Designing a nanobody against a Coprothermobacter protein

The target is a putative conserved archaeal protein from Coprothermobacter, or possibly one domain of it: MNSLINENSSKKKVVIVISSGDKQVIMPALNMALKSKRDNLYEDVKVQFFGISQKIAAEDPDVQELISELVKAGISPMACRHISDKFEVTVKLDNLGFDNVQIPIEIAKLVNEGYIPMVF

The starting binder is a nanobody of 121 residues: EVQLVESGGGLVQAGGSLRLSCAASGRTDGIFRMGWFRQAPGKERTFVARIIVADDDTYYADSVKGRFTISRDNAKNTVYLQMNSLKPEDTAIYYCAAFLATPSGRLALYWGQGTQVTVSS

This is the structural model for those sequences.
Amino acid sequence: MNSLINENSSKKKVVIVISSGDKQVIMPALNMALKSKRDNLYEDVKVQFFGISQKIAAEDPDVQELISELVKAGISPMACRHISDKFEVTVKLDNLGFDNVQIPIEIAKLVNEGYIPMVF
Amino acid sequence: EVQLVESGGGLVQAGGSLRLSCAASGRTDGIFRMGWFRQAPGKERTFVARIIVADDDTYYADSVKGRFTISRDNAKNTVYLQMNSLKPEDTAIYYCAAFLATPSGRLALYWGQGTQVTVSS
């Protein structure tokens, strides 16, 4: 492994995008992000909520518990500001540790910086 | 418990500057994120800026980006908000917030009492 390391062989960076309104999809995606961060499976792990998942995050206690574990692990999850405002959850998500951003701009920035998107 | 004390607020002319400070005391070992929120008269509390303790990564609300700078002094458990090019729209009570893991491992969010910033035209 180490004998072949060069700049191009470093760990990849990922952004986990959670758009589903299905808790049974959201929870495993969050667990994957958390495990990936804790075990250093990637060079960096970002998490974005984009769509109805933002409303679920603001309302579901089990989802919120995993979000708190992500925030404690050093991941500030992102949410789309426009969608958060539309669902009237912006303040709630701020208090949960979210960065309310312009997701189309932020995802483009991350992809251009070499982050691989994984969409759930 | 964690106690947060803000200072540095006051009255300032539009275009002026202020520097807010927030000193954390008590059981601060679990703090991993600190930030600033503000509440304008008759409005909900809104996000301003946050800093991650581990690597000093920063993030700002669009309305303050380029004008405000968040920083911290690790030795003093203090976070600062440098506010430049102030506008009347920045008038608000500014609250310091700290995120920490409790001994039980749950997330706790602590607030200071707030400091008034008034920007006159």

The site spans helices, loops and strands of the target, including Ser68, Val71, Lys72, Ser76 and the stretch from Asp94 to Gln102. The nanobody meets it with all three binding loops (CDR1, CDR2 and CDR3) and some framework. Residues are numbered sequentially along each chain, not by an antibody scheme. The structures and binding effects described here may be plausible, but all are computed rather than measured.

Each step mutates the template, meaning the best design so far, and is compared with it. Mutations are always in the binder.

1. What does Ile52Pro do in CDR2, where the isoleucine only grazes the target's Ser76? It is predicted to impair binding, and the template stays. The variant cannot be placed reliably on the target. Proline restricts the backbone and removes an amide hydrogen, which may disturb the loop.

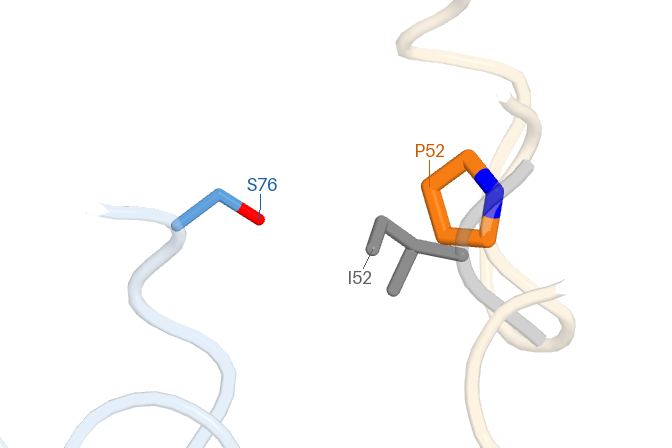
Ile52Pro is shown near the target's Ser76, with the old side chain gray, the new one orange and target residues blue. Only one of the repeated predictions is pictured each time, with dashes for its possible hydrogen bonds; the text goes by what most predictions agree on, which may be fewer bonds.

2. Arg50 in CDR2 forms a salt bridge with the target's Asp99, so what follows from Arg50Tyr? Predicted binding is reduced, and the mutation is dropped. No dependable binding geometry emerges. Tyrosine can donate a hydrogen bond, but it lacks the positive charge that probably suits this aspartate.

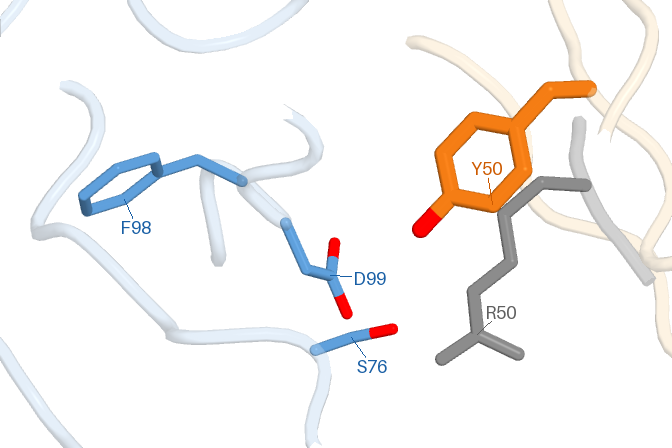
Arg50Tyr is shown with the target's Ser76, Phe98 and Asp99.

3. How does Ile52Gly fare, removing the side chain that brushes the target's Ser76? It is expected to reduce affinity, so Ile52 remains. The binder's placement is again uncertain. So faint a contact hardly explains the loss, and the side chain may also help CDR2 hold its shape.

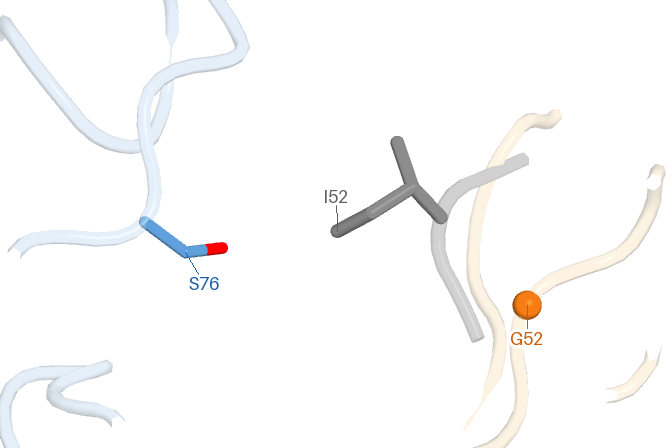
Ile52Gly is shown beside the target's Ser76.

4. What happens with Arg33Lys and Asp55Asn together? Arg33 in CDR1 hydrogen bonds to the target's Ser76 and Gly97 backbone, rests against Gly97 and pairs with Asp99, while Asp55 in CDR2 has no lasting contact. The pair is predicted to improve binding, and both mutations enter the template. Lys33 keeps the hydrogen bonds and salt bridge, and Asn55 skims the target's Gly74. The binder shifts, its Asp57 and Asp62 forming salt bridges with the target's Lys46 and Lys109. Its Tyr59 gains the target's Met78 and leaves Asp99, and its Gly105 loses a backbone hydrogen bond to the target's Lys72. The new seating may explain the gain, but neither mutation can be credited alone.

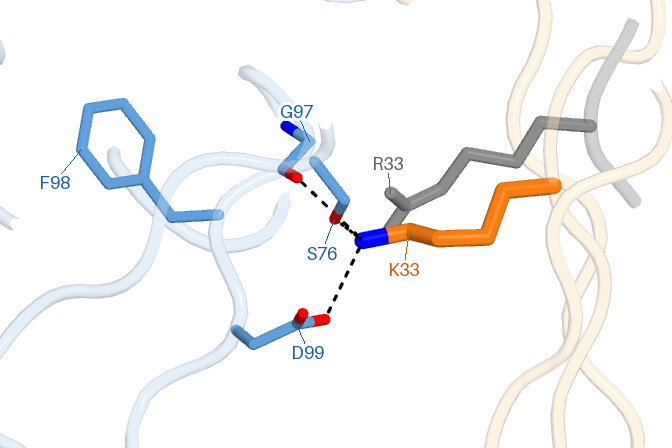
Arg33Lys is shown with the target's Ser76, Gly97, Phe98 and Asp99.

5. Lys33 now holds the target's Ser76, Gly97 and Asp99, while Tyr59 in CDR2 lies against the target's Met78, Val101 and Glu106 and hydrogen bonds to that glutamate. What is the effect of Lys33Ser with Tyr59Phe? The combination is predicted to destabilize the complex greatly and is discarded. The variant has no trustworthy position on the target. Serine lacks lysine's reach and charge, and phenylalanine lacks tyrosine's hydroxyl, so either or both could be responsible.

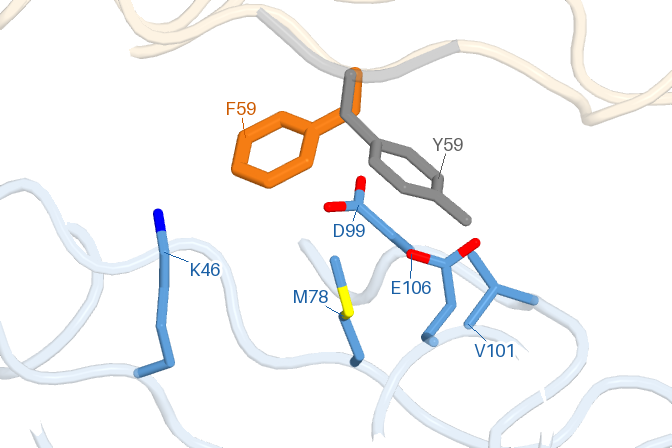
Tyr59Phe, overlaid on the template's pose, is shown with the target's Lys46, Met78, Asp99, Val101 and Glu106.

6. What comes of Tyr59Trp combined with Gly105Leu, Leu107Thr and Leu109Asn in CDR3? Tyr59 touches the target's Met78, Val101 and Glu106. Gly105 makes a backbone hydrogen bond to the target's Ser68, Leu107 sits against its Ser68 and Leu96, and Leu109 against its Asn95. Predicted binding is reduced, and the template is retained. No reliable complex is modelled, which leaves the cause open. Plausible costs include a bulkier ring at 59 and less nonpolar surface at 107.

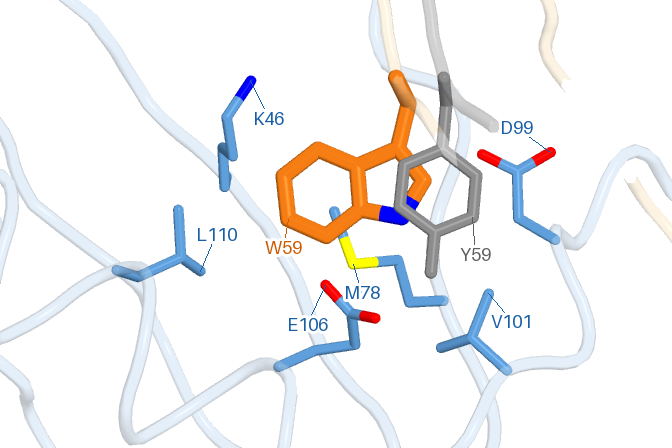
Tyr59Trp is shown with the target's Lys46, Met78, Asp99, Val101, Glu106 and Leu110.

7. Starting from those same contacts, how does the set Tyr59Trp, Gly105Tyr, Leu107Arg and Leu109Arg perform? It is predicted to impair binding, and none is kept. The binder moves, and Trp59 meets the target's Met78 and Glu106 without the hydrogen bond. Tyr105 and Arg109 only brush the target around Asn95, and Arg107 finds no stable partner. The binder's Ala108 settles against the target's Asn95, but its Phe99 leaves the target's Gly97. These larger side chains appear to loosen the fit of CDR3.

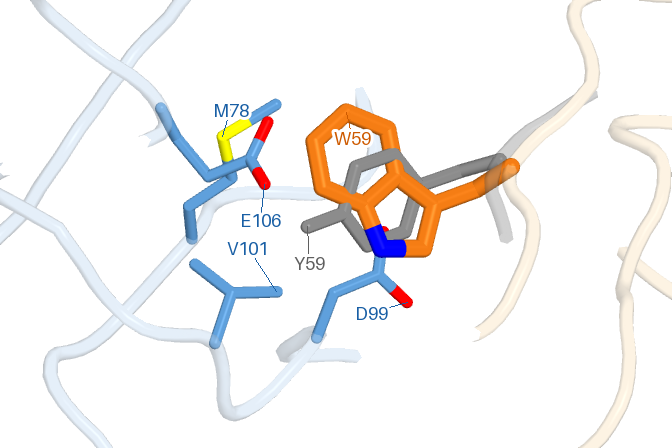
Tyr59Trp is shown with the target's Met78, Asp99, Val101 and Glu106.

8. Tyr59 hydrogen bonds to the target's Glu106, and Leu107 nestles against the target's Ser68 and Leu96. Where do Tyr59Phe and Leu107Ile lead? They are expected to reduce affinity sharply and are set aside. The binding mode becomes uncertain. Both variants carrying Phe59 fare very poorly, suggesting that the hydrogen bond matters, although isoleucine's branching near the backbone could also spoil the fit.

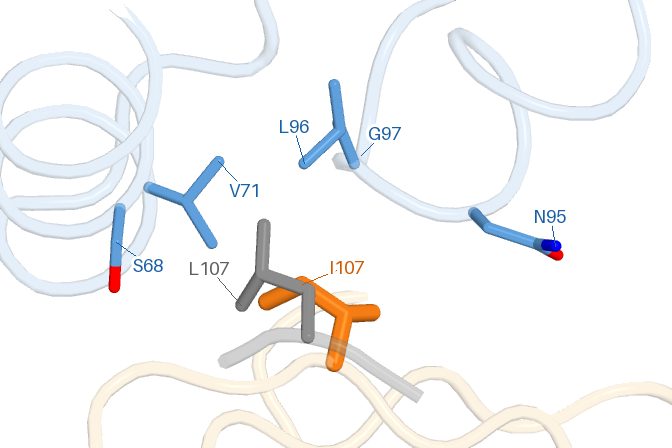
Leu107Ile is shown with the target's Ser68, Val71, Asn95, Leu96 and Gly97.

9. What does Leu109Ser do alone, given that the leucine leans on the target's Asn95? It is predicted to stabilize the complex greatly and joins the template. Ser109 keeps that contact and adds a hydrogen bond to the Asn95 backbone. The binder's Trp111 also hydrogen bonds to Asn95, and its Leu107 reaches the target's Ile67, though the salt bridge from binder Asp57 to target Lys46 is lost. A small hydroxyl side chain probably lets the loop settle closer against this polar spot.

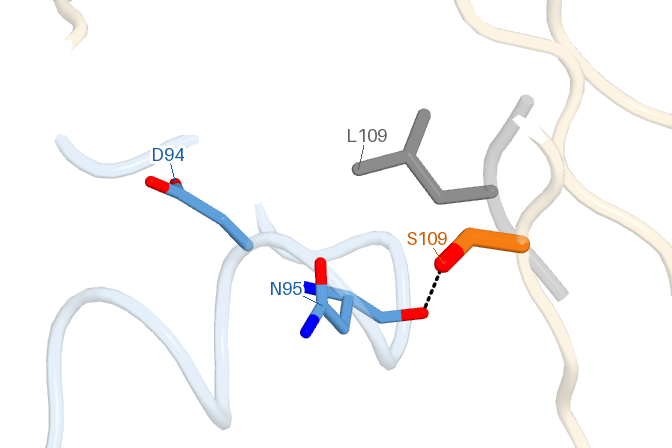
Leu109Ser is shown with the target's Asp94 and Asn95.

10. Gly105 hydrogen bonds through its backbone to the target's Ser68, and Ala108 lightly touches the target's Asn95. How do Gly105Lys and Ala108Glu change things? Predicted binding is improved, and both are carried forward. Lys105 keeps the backbone bond, lies along the target's Glu65 and Glu69, and forms a salt bridge with Glu69. Glu108 remains only marginally in contact. Matching a positive charge to this acidic helix is a likely explanation, though the mutations are not tested separately.

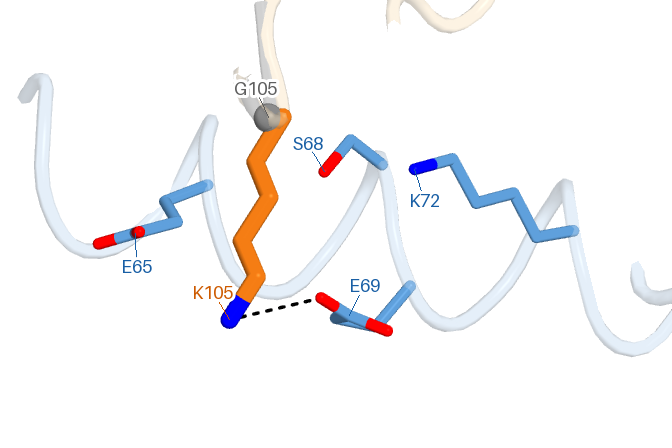
Gly105Lys is shown with the target's Glu65, Ser68, Glu69 and Lys72.

11. What about Ala101Val with Pro103Ser in CDR3, where the alanine rests on the target's Lys72 and the proline just grazes it? Predicted binding is essentially unchanged, so the template stands. The binder's Val101 touches the target's Ser68 as well as Lys72, but Ser103 has no persistent contact, and the binder's Thr102 loses its backbone hydrogen bond to Lys72. The gains and losses may cancel.

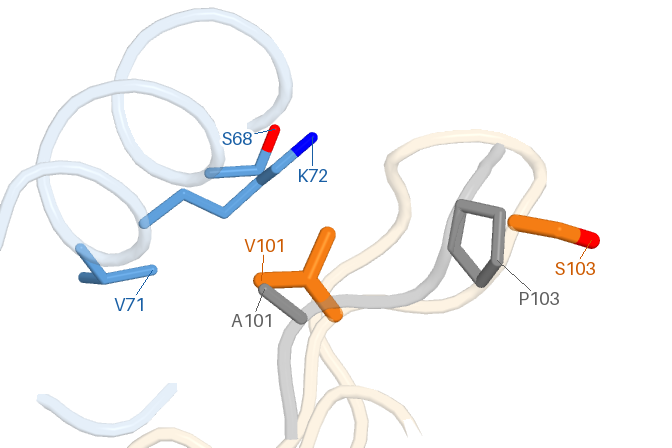
Ala101Val and Pro103Ser are shown with the target's Ser68, Val71 and Lys72.

12. What results from Ile52Met, Ala54Val, Tyr59His and Ala101Val together? Ile52 now sits against the target's Ser76, and Ala54 has no regular partner. Tyr59 contacts the target's Met78, Val101 and Glu106, and Ala101 its Lys72. The set is expected to enhance affinity and becomes the template. Met52 covers the target's Gly74 and Ser76, and Val54 skims its Lys72 to Gly74. His59 retains Met78 and the Glu106 hydrogen bond, while the binder's Val101 again adds Ser68. In the framework, Arg45 gains a backbone hydrogen bond with the target's Arg81, and Phe47 meets the target's Val101. The binder's Thr102 and Lys105 lose backbone hydrogen bonds to the helix. Broader packing may outweigh these losses, but no single mutation can claim the gain.

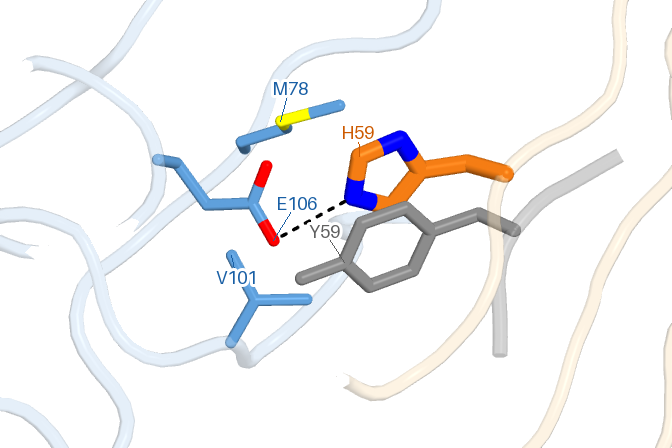
Tyr59His is shown with the target's Met78, Val101 and Glu106.

13. Phe32 in CDR1 lies against the target's Val71, and Ser109 hydrogen bonds to the backbone and side chain of the target's Asn95. What do Phe32Arg and Ser109Asn bring? They are predicted to impair binding severely, and neither is adopted. The model finds no convincing placement. Arginine puts a charge beside a nonpolar valine, and asparagine may be too large to copy serine's bonds.

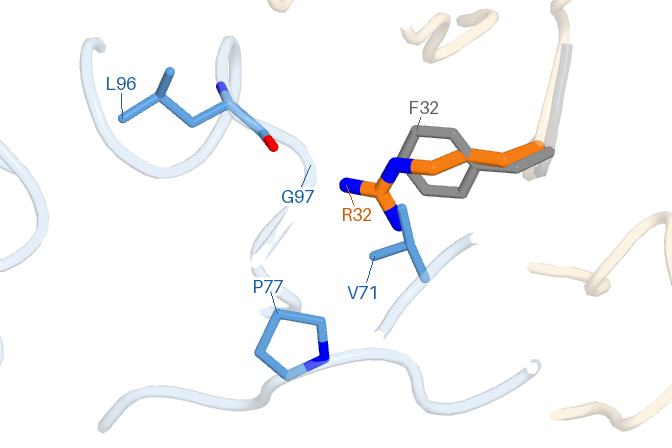
Phe32Arg, overlaid on the template's pose, is shown with the target's Val71, Pro77, Leu96 and Gly97.

14. How does the design respond to Arg50Trp and Phe99Tyr, when Arg50 contacts and pairs with the target's Asp99 and Phe99 in CDR3 covers the target's Gly97? Predicted binding is greatly reduced, and the template is unaltered. Trp50 touches the target's Ser76 and hydrogen bonds to Asp99 without a salt bridge, while Tyr99 stays on Gly97. The binder's Arg45 loses its links to the target's Arg81 and Asp94. Neither a new salt bridge from binder Lys105 to target Glu65 nor separating the like charges of binder Glu44 and target Asp85 compensates. As in step 2, losing the charge at 50 probably contributes.

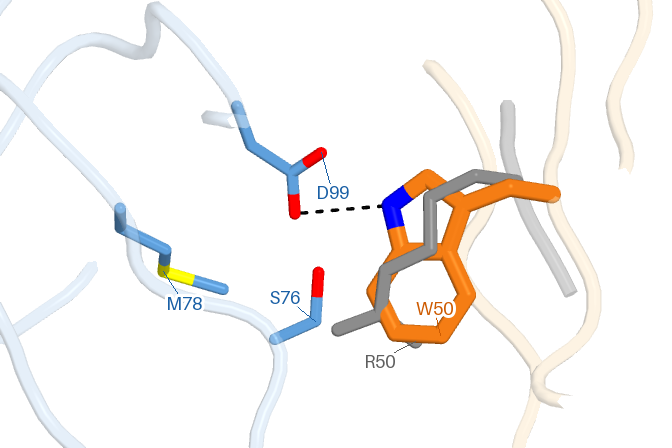
Arg50Trp is shown with the target's Ser76, Met78 and Asp99.

15. With Phe99 on the target's Gly97 and Ser109 bonded to the target's Asn95, what is the effect of Phe99Tyr with Ser109Arg? This pair is predicted to destabilize the complex and is not kept. Tyr99 adds a hydrogen bond to the target's Asp94. Arg109 forms a salt bridge with Asp94 and still bonds to Asn95, though not to its backbone. The binder's His59 gains the target's Val101, and the changes at binder Glu44, Arg45 and Lys105 from step 14 recur. The new partners of Asp94 may simply displace Arg45, and Tyr99, common to both steps, is a possible cause.

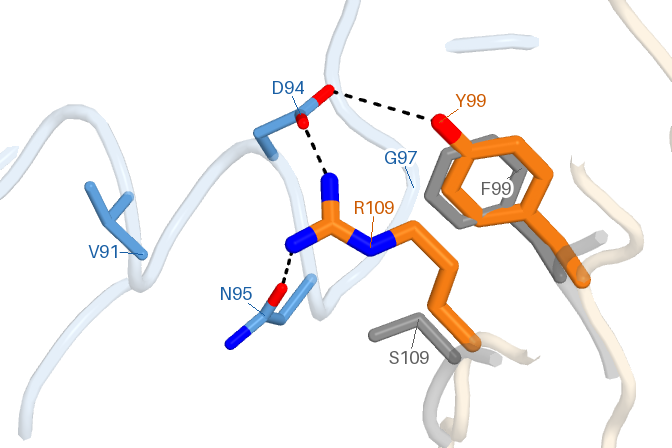
Ser109Arg and Phe99Tyr are shown with the target's Val91, Asp94, Asn95 and Gly97.

The best design comes from step 12 and carries the mutations of steps 4, 9, 10 and 12. Its interface is modelled with confidence, and its predicted binding is greatly improved over the start.

Its sequence is: EVQLVESGGGLVQAGGSLRLSCAASGRTDGIFKMGWFRQAPGKERTFVARIMVVNDDTHYADSVKGRFTISRDNAKNTVYLQMNSLKPEDTAIYYCAAFLVTPSKRLESYWGQGTQVTVSS

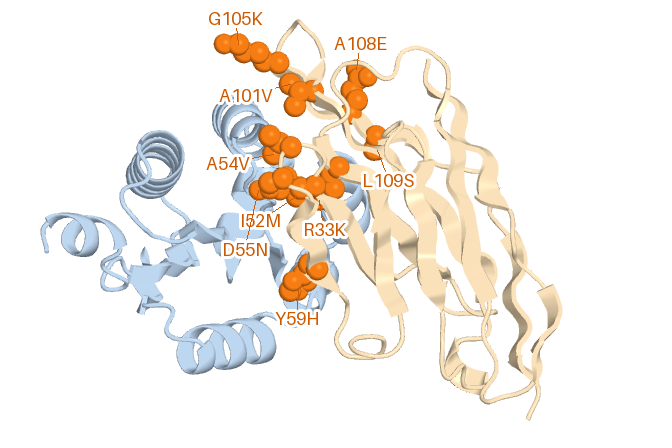
The whole final complex is shown with the target pale blue, the binder pale orange and side chains that differ from the start as orange spheres.

Against this target, the predictions favor positive side chains at binder positions 33 and 50, with lysine and arginine converging on the target's Asp99. They most clearly favor a small serine at 109, bonded to the target's Asn95. Binder position 59 appears to need a ring that can hydrogen bond to the target's Glu106, as tyrosine and histidine do. On evidence from combined mutations, lysine at binder position 105 suits the target's Glu65 and Glu69.

Around these polar anchors, the preferred design has nonpolar packing from binder Phe32 on target Val71, Met52 on Gly74 and Ser76, Phe99 on Gly97, and Leu107 on Ile67, Ser68 and Leu96. Its framework Arg45 holds the target's Arg81 and Asp94.

The predictions disfavor proline or glycine at binder position 52 and an aromatic ring in place of Arg50. Less certainly, because they appear only in combinations, they argue against arginine at 32, serine at 33, phenylalanine or tryptophan at 59, tyrosine at 99, replacements for Leu107, and asparagine or arginine at 109.